# Mutations in a minibinder against a MoaD/ThiS family protein

A phenylalanine on a β-strand marks the binding site of the target, a MoaD/ThiS family protein from a Candidatus Bathyarchaeota archaeon. With methionines and a valine, it forms a nonpolar surface bordered by charged residues, tryptophans and the C-terminal tail.

Target sequence: MGGWLRLGWVDPLPPYGISFITCADDSSMMMVKVRLFGDVAEMVGSKHTVELNTDSTVISLTNQIQRATGHTRGGYLGEFKVGGPDLAIMVNGKNIQLLDGVETKLCEEDDVVIMPFVVGG

Starting binder, 75 residues in three helices: DNEEVKRLTSSFTYTLLNILETSKSLKEFEKSFKKLIKFHKEALKKYPPSKPKRDLEEMMEHFEEKLKEAKAANQ

The structures and binding effects described here may be plausible, but all are computed and none is measured. Each variant is made from, and compared with, the template, meaning the best design up to that point. Mutated residues always belong to the binder.

(1) His62 to Tyr changes a helix 3 residue that lies against target Arg35 and Phe37. The mutation increases the binder's predicted affinity for the target, and this variant becomes the template. Tyr62 keeps both contacts and also reaches target Val113, which binder Phe63 gives up. The larger ring probably covers this part of the sheet more fully.

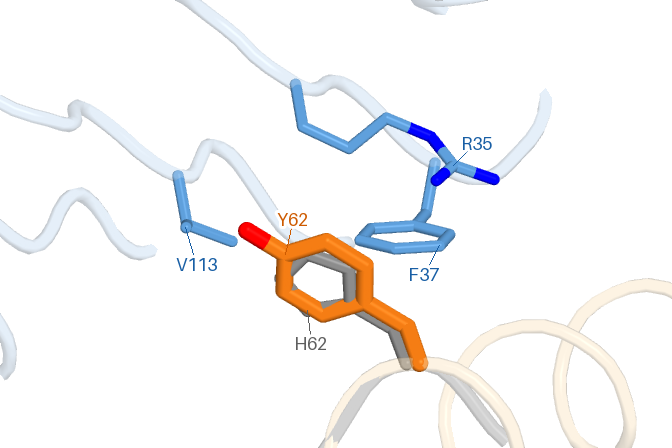
His62 to Tyr beside target Arg35, Phe37 and Val113, with the old side chain gray, the new one orange and target residues blue. Only one of the repeated predictions is pictured each time, with dashes for its possible hydrogen bonds; the description keeps to bonds found in a majority of the models.

(2) Leu17 to Ile in helix 1 is paired with Glu58 to Gly in helix 3. The leucine touches target Met90 and Asn95, and the glutamate forms a salt bridge with target Arg35. Modelled against the target, the variant shows a large loss in affinity and is dropped. Ile17 retains only Asn95, and Gly58 forms no bridge. Poorer packing may contribute, as may the lower helix propensity of both replacements, but their effects cannot be separated.

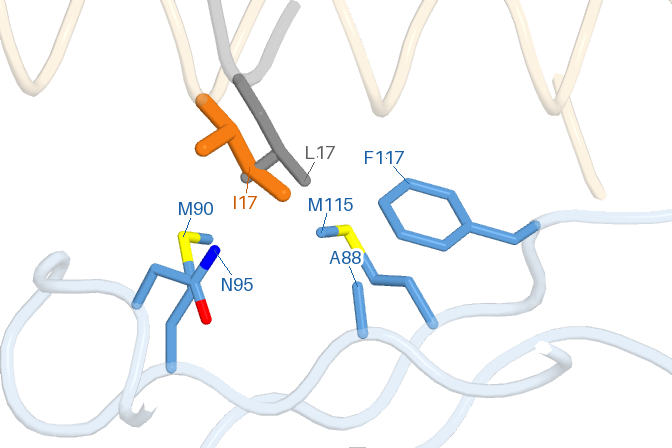
Leu17 to Ile, with target Met90, Asn95, Met115 and Phe117.

(3) Ser25 to Ala alters a loop residue with no lasting target contact, while Phe63 to Val shrinks a helix 3 residue resting on target Met90 and Met115. Under these mutations, predicted affinity hardly moves, and the template stays. Val63 touches target Trp4 instead. Binder Thr13 and Leu20 lose their methionine contacts, while binder Phe29 gains target Leu5. The interface seems able to rearrange around a smaller nonpolar residue.

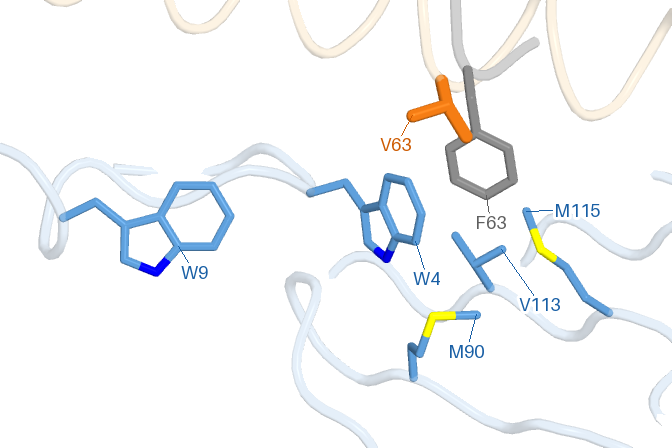
Phe63 to Val, with target Trp4, Met90 and Met115.

(4) Asn2 to Ser and Thr9 to Trp both fall in helix 1, where Asn2 has no regular partner and Thr9 only grazes target Pro116. The pair increases computed affinity, and both mutations enter the template. Binder Trp9 lies against target Phe37, Gly38, Pro116, Val118 and Val119, and hydrogen-bonds to the Pro116 backbone in place of binder Thr13. Binder Lys6 gains target Val119 and Gly120, and the hydrogen bond from binder Ser10 moves along the target backbone from Val118 to Phe117. Since Ser2 stays clear of the target, the indole filling space beside the tail is the likely cause, although it is not tested alone.

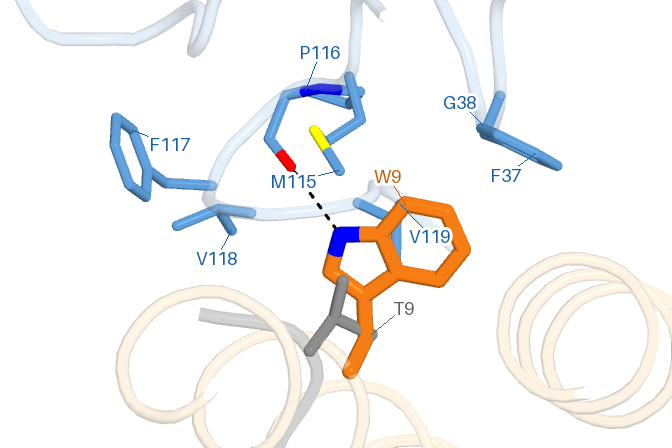
Thr9 to Trp, with target Phe37, Gly38, Pro116, Val118 and Val119.

(5) Lys51 to Gln and Tyr62 to Gln place amides in helix 3. Lys51 forms a salt bridge with target Glu42, and Tyr62 covers target Arg35, Phe37 and Val113. The prediction is a large loss in affinity, so neither is kept. No reliable bound arrangement emerges, leaving the new contacts unknown. Removing a charge pair and an aromatic ring together plausibly costs helix 3 too much of its hold.

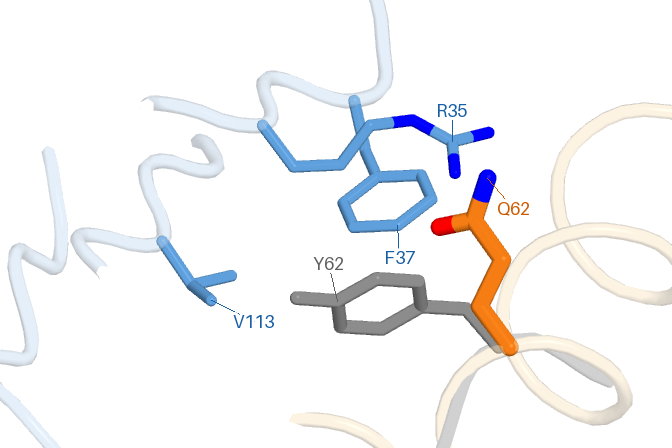
Tyr62 to Gln, overlaid on the template's pose, with target Arg35, Phe37 and Val113.

(6) Leu20 to Phe enlarges a helix 1 residue set among target Trp4, Trp9 and Met90. With this mutation, expected affinity stays about level, and the template keeps leucine. Phe20 holds Trp4 and Met90 but exchanges target Trp9 for Gly93, apparently an even trade.

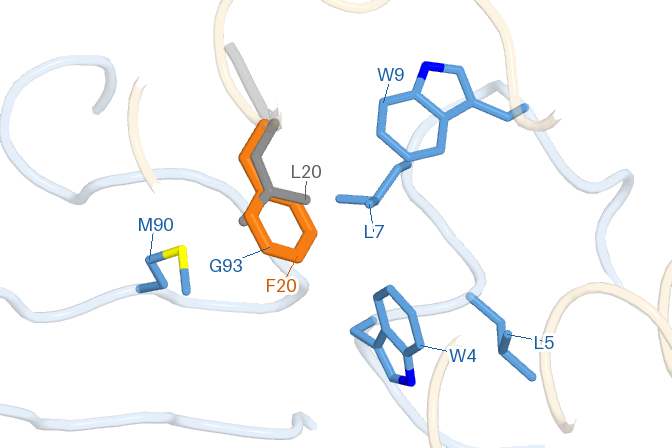
Leu20 to Phe, with target Trp4, Trp9, Met90 and Gly93.

(7) Glu58 to Asp shortens the helix 3 side chain that pairs with target Arg35. The mutation does not appreciably alter predicted affinity and is not adopted. Asp58 loses the salt bridge and only brushes target Phe37, while binder Leu20 parts from target Trp9. The bridge thus appears to add little, as is common for charge pairs that compete with water.

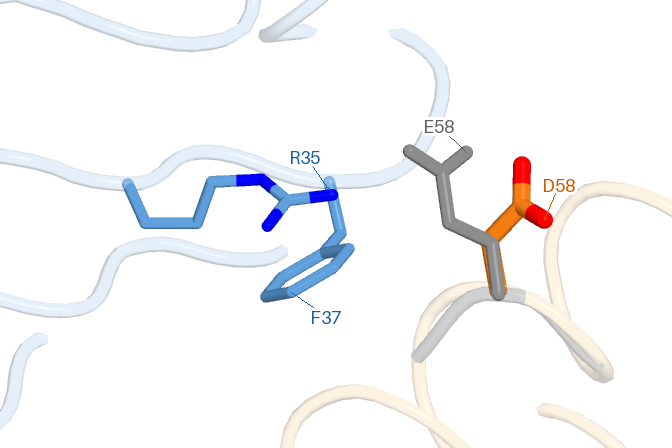
Glu58 to Asp, with target Arg35 and Phe37.

(8) Phe63 to Trp and Lys66 to Val sit a turn apart in helix 3. In the current template, Phe63 touches target Trp4, Met90 and Met115, while Lys66 touches Trp4 and pairs with target Asp111. Assessed against the target, this variant gives a loss in computed affinity and is set aside. Trp63 contacts target Met90 and Val113, Val66 keeps only Trp4, and binder Leu20 loses Met90. Crowding by the indole, the missing salt bridge, or both could be responsible.

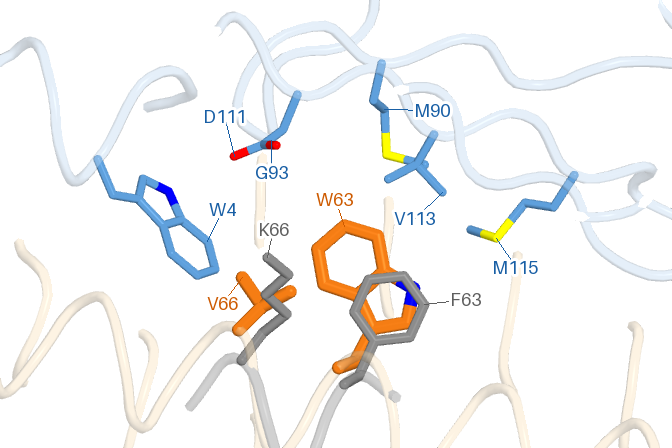
Phe63 to Trp and Lys66 to Val, with target Trp4, Met90, Asp111, Val113 and Met115.

(9) Glu58 to Asp returns alongside Leu67 to Phe, also in helix 3. Glu58 pairs with target Arg35, and Leu67 is just within reach of target Trp4. Under the two mutations, modelled affinity is essentially unmoved, and the template stands. The bridge is again absent, and Phe67 touches Trp4 as lightly as leucine does, suggesting that the added bulk finds little to rest on.

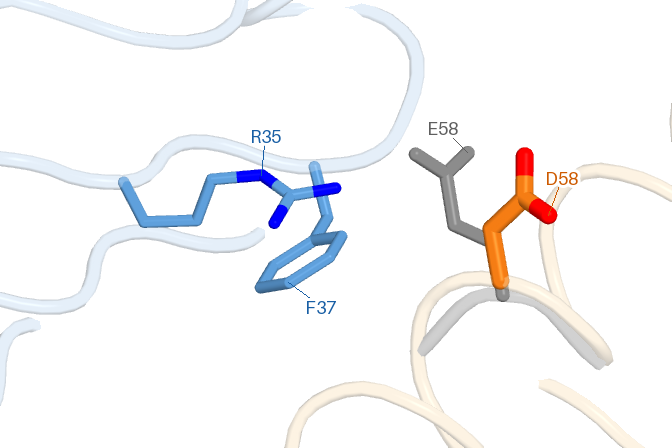
Glu58 to Asp in the double mutant, with target Arg35 and Phe37.

(10) Met59 to Glu replaces a helix 3 residue lying on target Phe37 and Met115. The mutation sharply decreases predicted affinity and is discarded. The binder can no longer be placed on the target with confidence. A carboxylate here would probably have to shed its water against nonpolar side chains that offer no compensating charge.

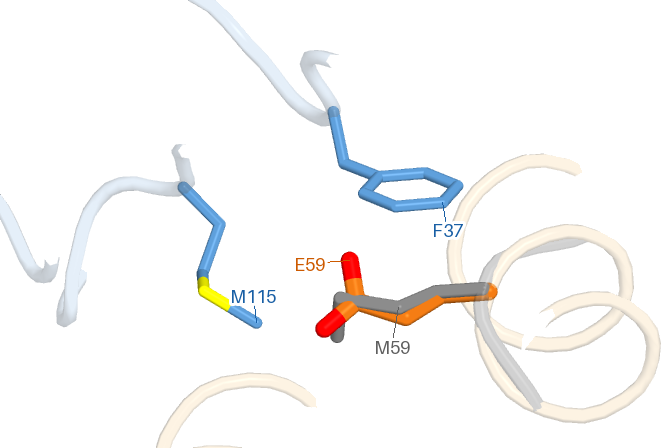
Met59 to Glu, overlaid on the template's pose, with target Phe37 and Met115.

(11) Lys6 to Arg and Thr13 to Tyr change helix 1 along the target's tail, where Lys6 meets Val119 and Gly120, and Thr13 meets Phe117. For this variant, the computed result is a large loss in affinity, and the template is retained. Tyr13 adds target Ala88 and Met115, but Arg6 keeps only Val119. Binder Trp9 loses target Phe37 and Gly38, and binder Ser10 loses its hydrogen bond. The bulky tyrosine may gain its own contacts by prying its neighbors away.

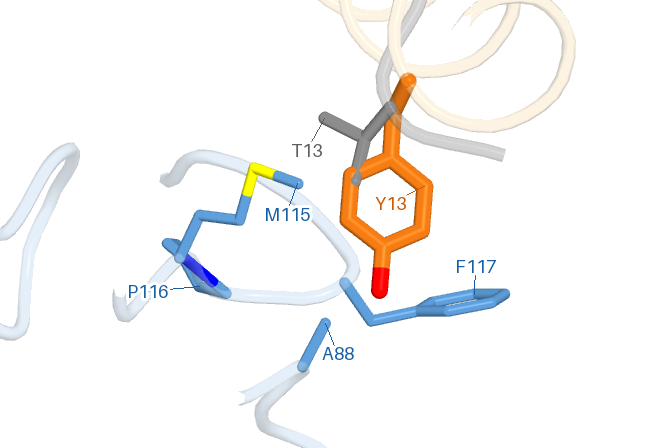
Thr13 to Tyr, with target Ala88, Met115, Pro116 and Phe117.

(12) Tyr14 to Arg affects a helix 1 contact with target Phe117, and Tyr62 to Phe affects the helix 3 ring over target Arg35, Phe37 and Val113. With both in place, predicted affinity remains about the same, and neither is carried forward. Both residues keep their partners, while binder Leu17 gains target Met115 and binder Thr13 loses Phe117. The ring at position 62 seems to matter more than its hydroxyl.

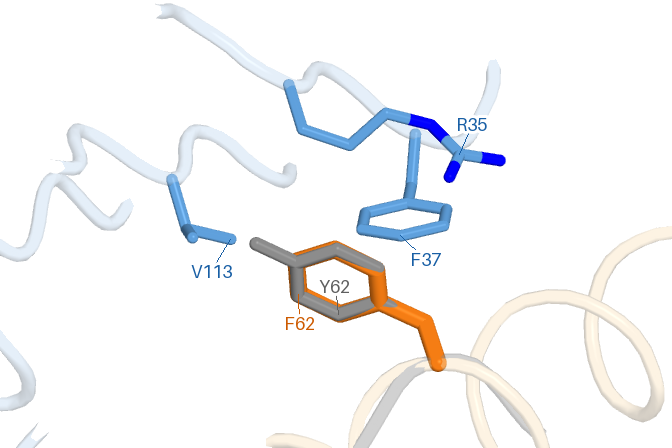
Tyr62 to Phe, with target Arg35, Phe37 and Val113.

(13) Tyr62 to Trp and Phe63 to Glu alter adjacent helix 3 rings, the first on target Arg35, Phe37 and Val113, the second on target Trp4, Met90 and Met115. The pair greatly decreases expected affinity and is rejected. Trp62 preserves its contacts, but Glu63 merely skims Met115. Contacts also shift elsewhere, with binder Lys51 pairing with target Asp39 and binder Asp55 approaching that same negative charge. A carboxylate facing the methionines is the likelier cause, though a cost from Trp62 is not excluded.

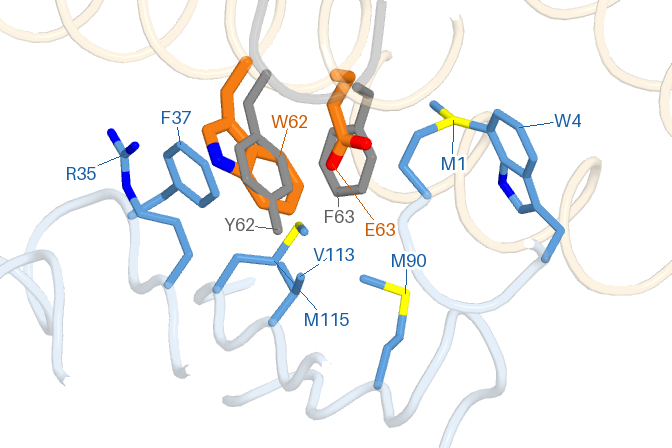
Tyr62 to Trp and Phe63 to Glu, with target Trp4, Arg35, Phe37, Met90, Val113 and Met115.

(14) Ser23 to Thr accompanies Leu67 to Pro. Ser23, in a loop, touches target Trp9 and hydrogen-bonds to it through the binder's backbone, while Leu67 in helix 3 grazes target Trp4. Modelled against the target, the variant loses affinity and is not kept. Neither new residue holds a lasting contact, the binder shifts, and its Leu20, Leu26 and Phe29 all leave target Trp9. Proline may distort the helix, or threonine may disturb the loop.

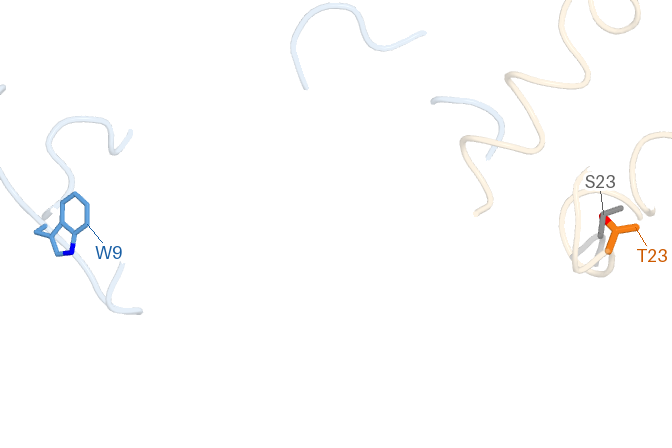
Ser23 to Thr, with target Trp9.

(15) Thr13 to Ala trims a helix 1 residue touching target Phe117. Under this mutation, computed affinity holds roughly steady, and the template is unchanged. Ala13 contacts target Met115 instead, while binder Leu20 and Phe63 lose target Met90 and Met115, respectively. A small side chain appears sufficient here, even without a hydroxyl.

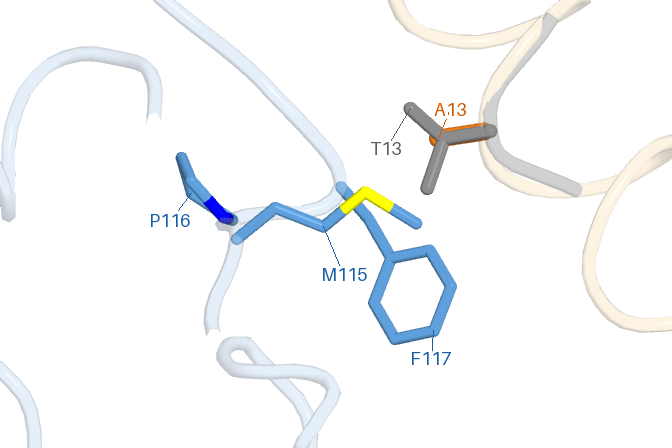
Thr13 to Ala, with target Met115, Pro116 and Phe117.

(16) Ser23 to Ala changes the loop contact with target Trp9, and Met59 to Leu changes the helix 3 contact with target Phe37 and Met115. The pair leaves predicted affinity much as it was and is not adopted. Ala23 has no persistent contact, but Leu59 keeps both partners. Binder Glu58 gains Phe37, while binder Thr13 and Phe63 lose target Phe117 and Met115, respectively. Position 59 probably needs nonpolar character more than methionine itself.

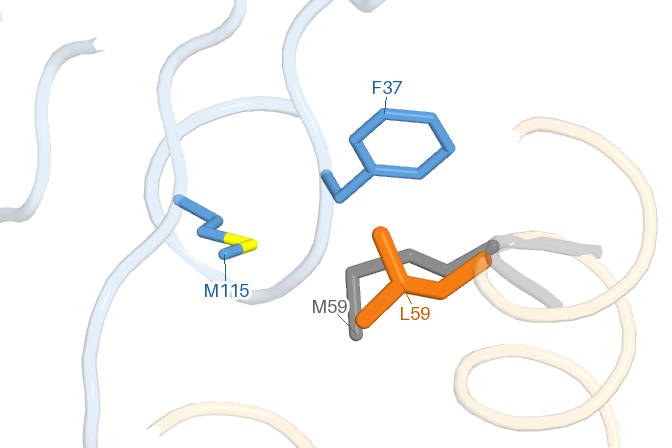
Met59 to Leu, with target Phe37 and Met115.

The best design overall is variant 4, carrying Asn2 to Ser, Thr9 to Trp and His62 to Tyr. It is predicted to bind far better than the starting binder, and its interface is modelled with confidence.

Final sequence: DSEEVKRLWSSFTYTLLNILETSKSLKEFEKSFKKLIKFHKEALKKYPPSKPKRDLEEMMEYFEEKLKEAKAANQ

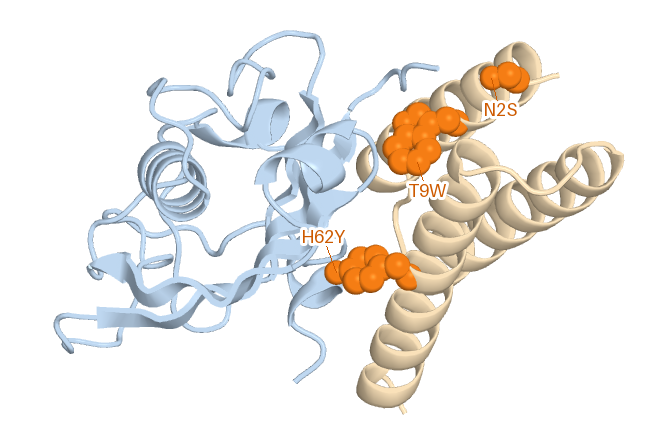
The final complex, with the target pale blue, the binder pale orange and the side chains that differ from the start as orange spheres.

The predictions favor a binder that covers the target's sheet with nonpolar side chains. On helix 3, this means methionine or leucine at 59, tyrosine or phenylalanine at 62, and phenylalanine or the smaller valine at 63. On helix 1, they favor tryptophan at 9, between target Phe37 and the tail, with a small residue at 13. Binder Leu17 and either leucine or phenylalanine at 20 extend the cover over target Met90. At the edges, the salt bridge from binder Glu58 appears dispensable, whereas binder Lys51 and Lys66 are safer kept, although neither is tested alone.

The predictions most clearly disfavor a negative charge at binder position 59, and probably at 63. Paired mutations also suggest avoiding a bulky ring at 13, isoleucine at 17, glutamine at 62, tryptophan at 63, and glycine or proline within helix 3.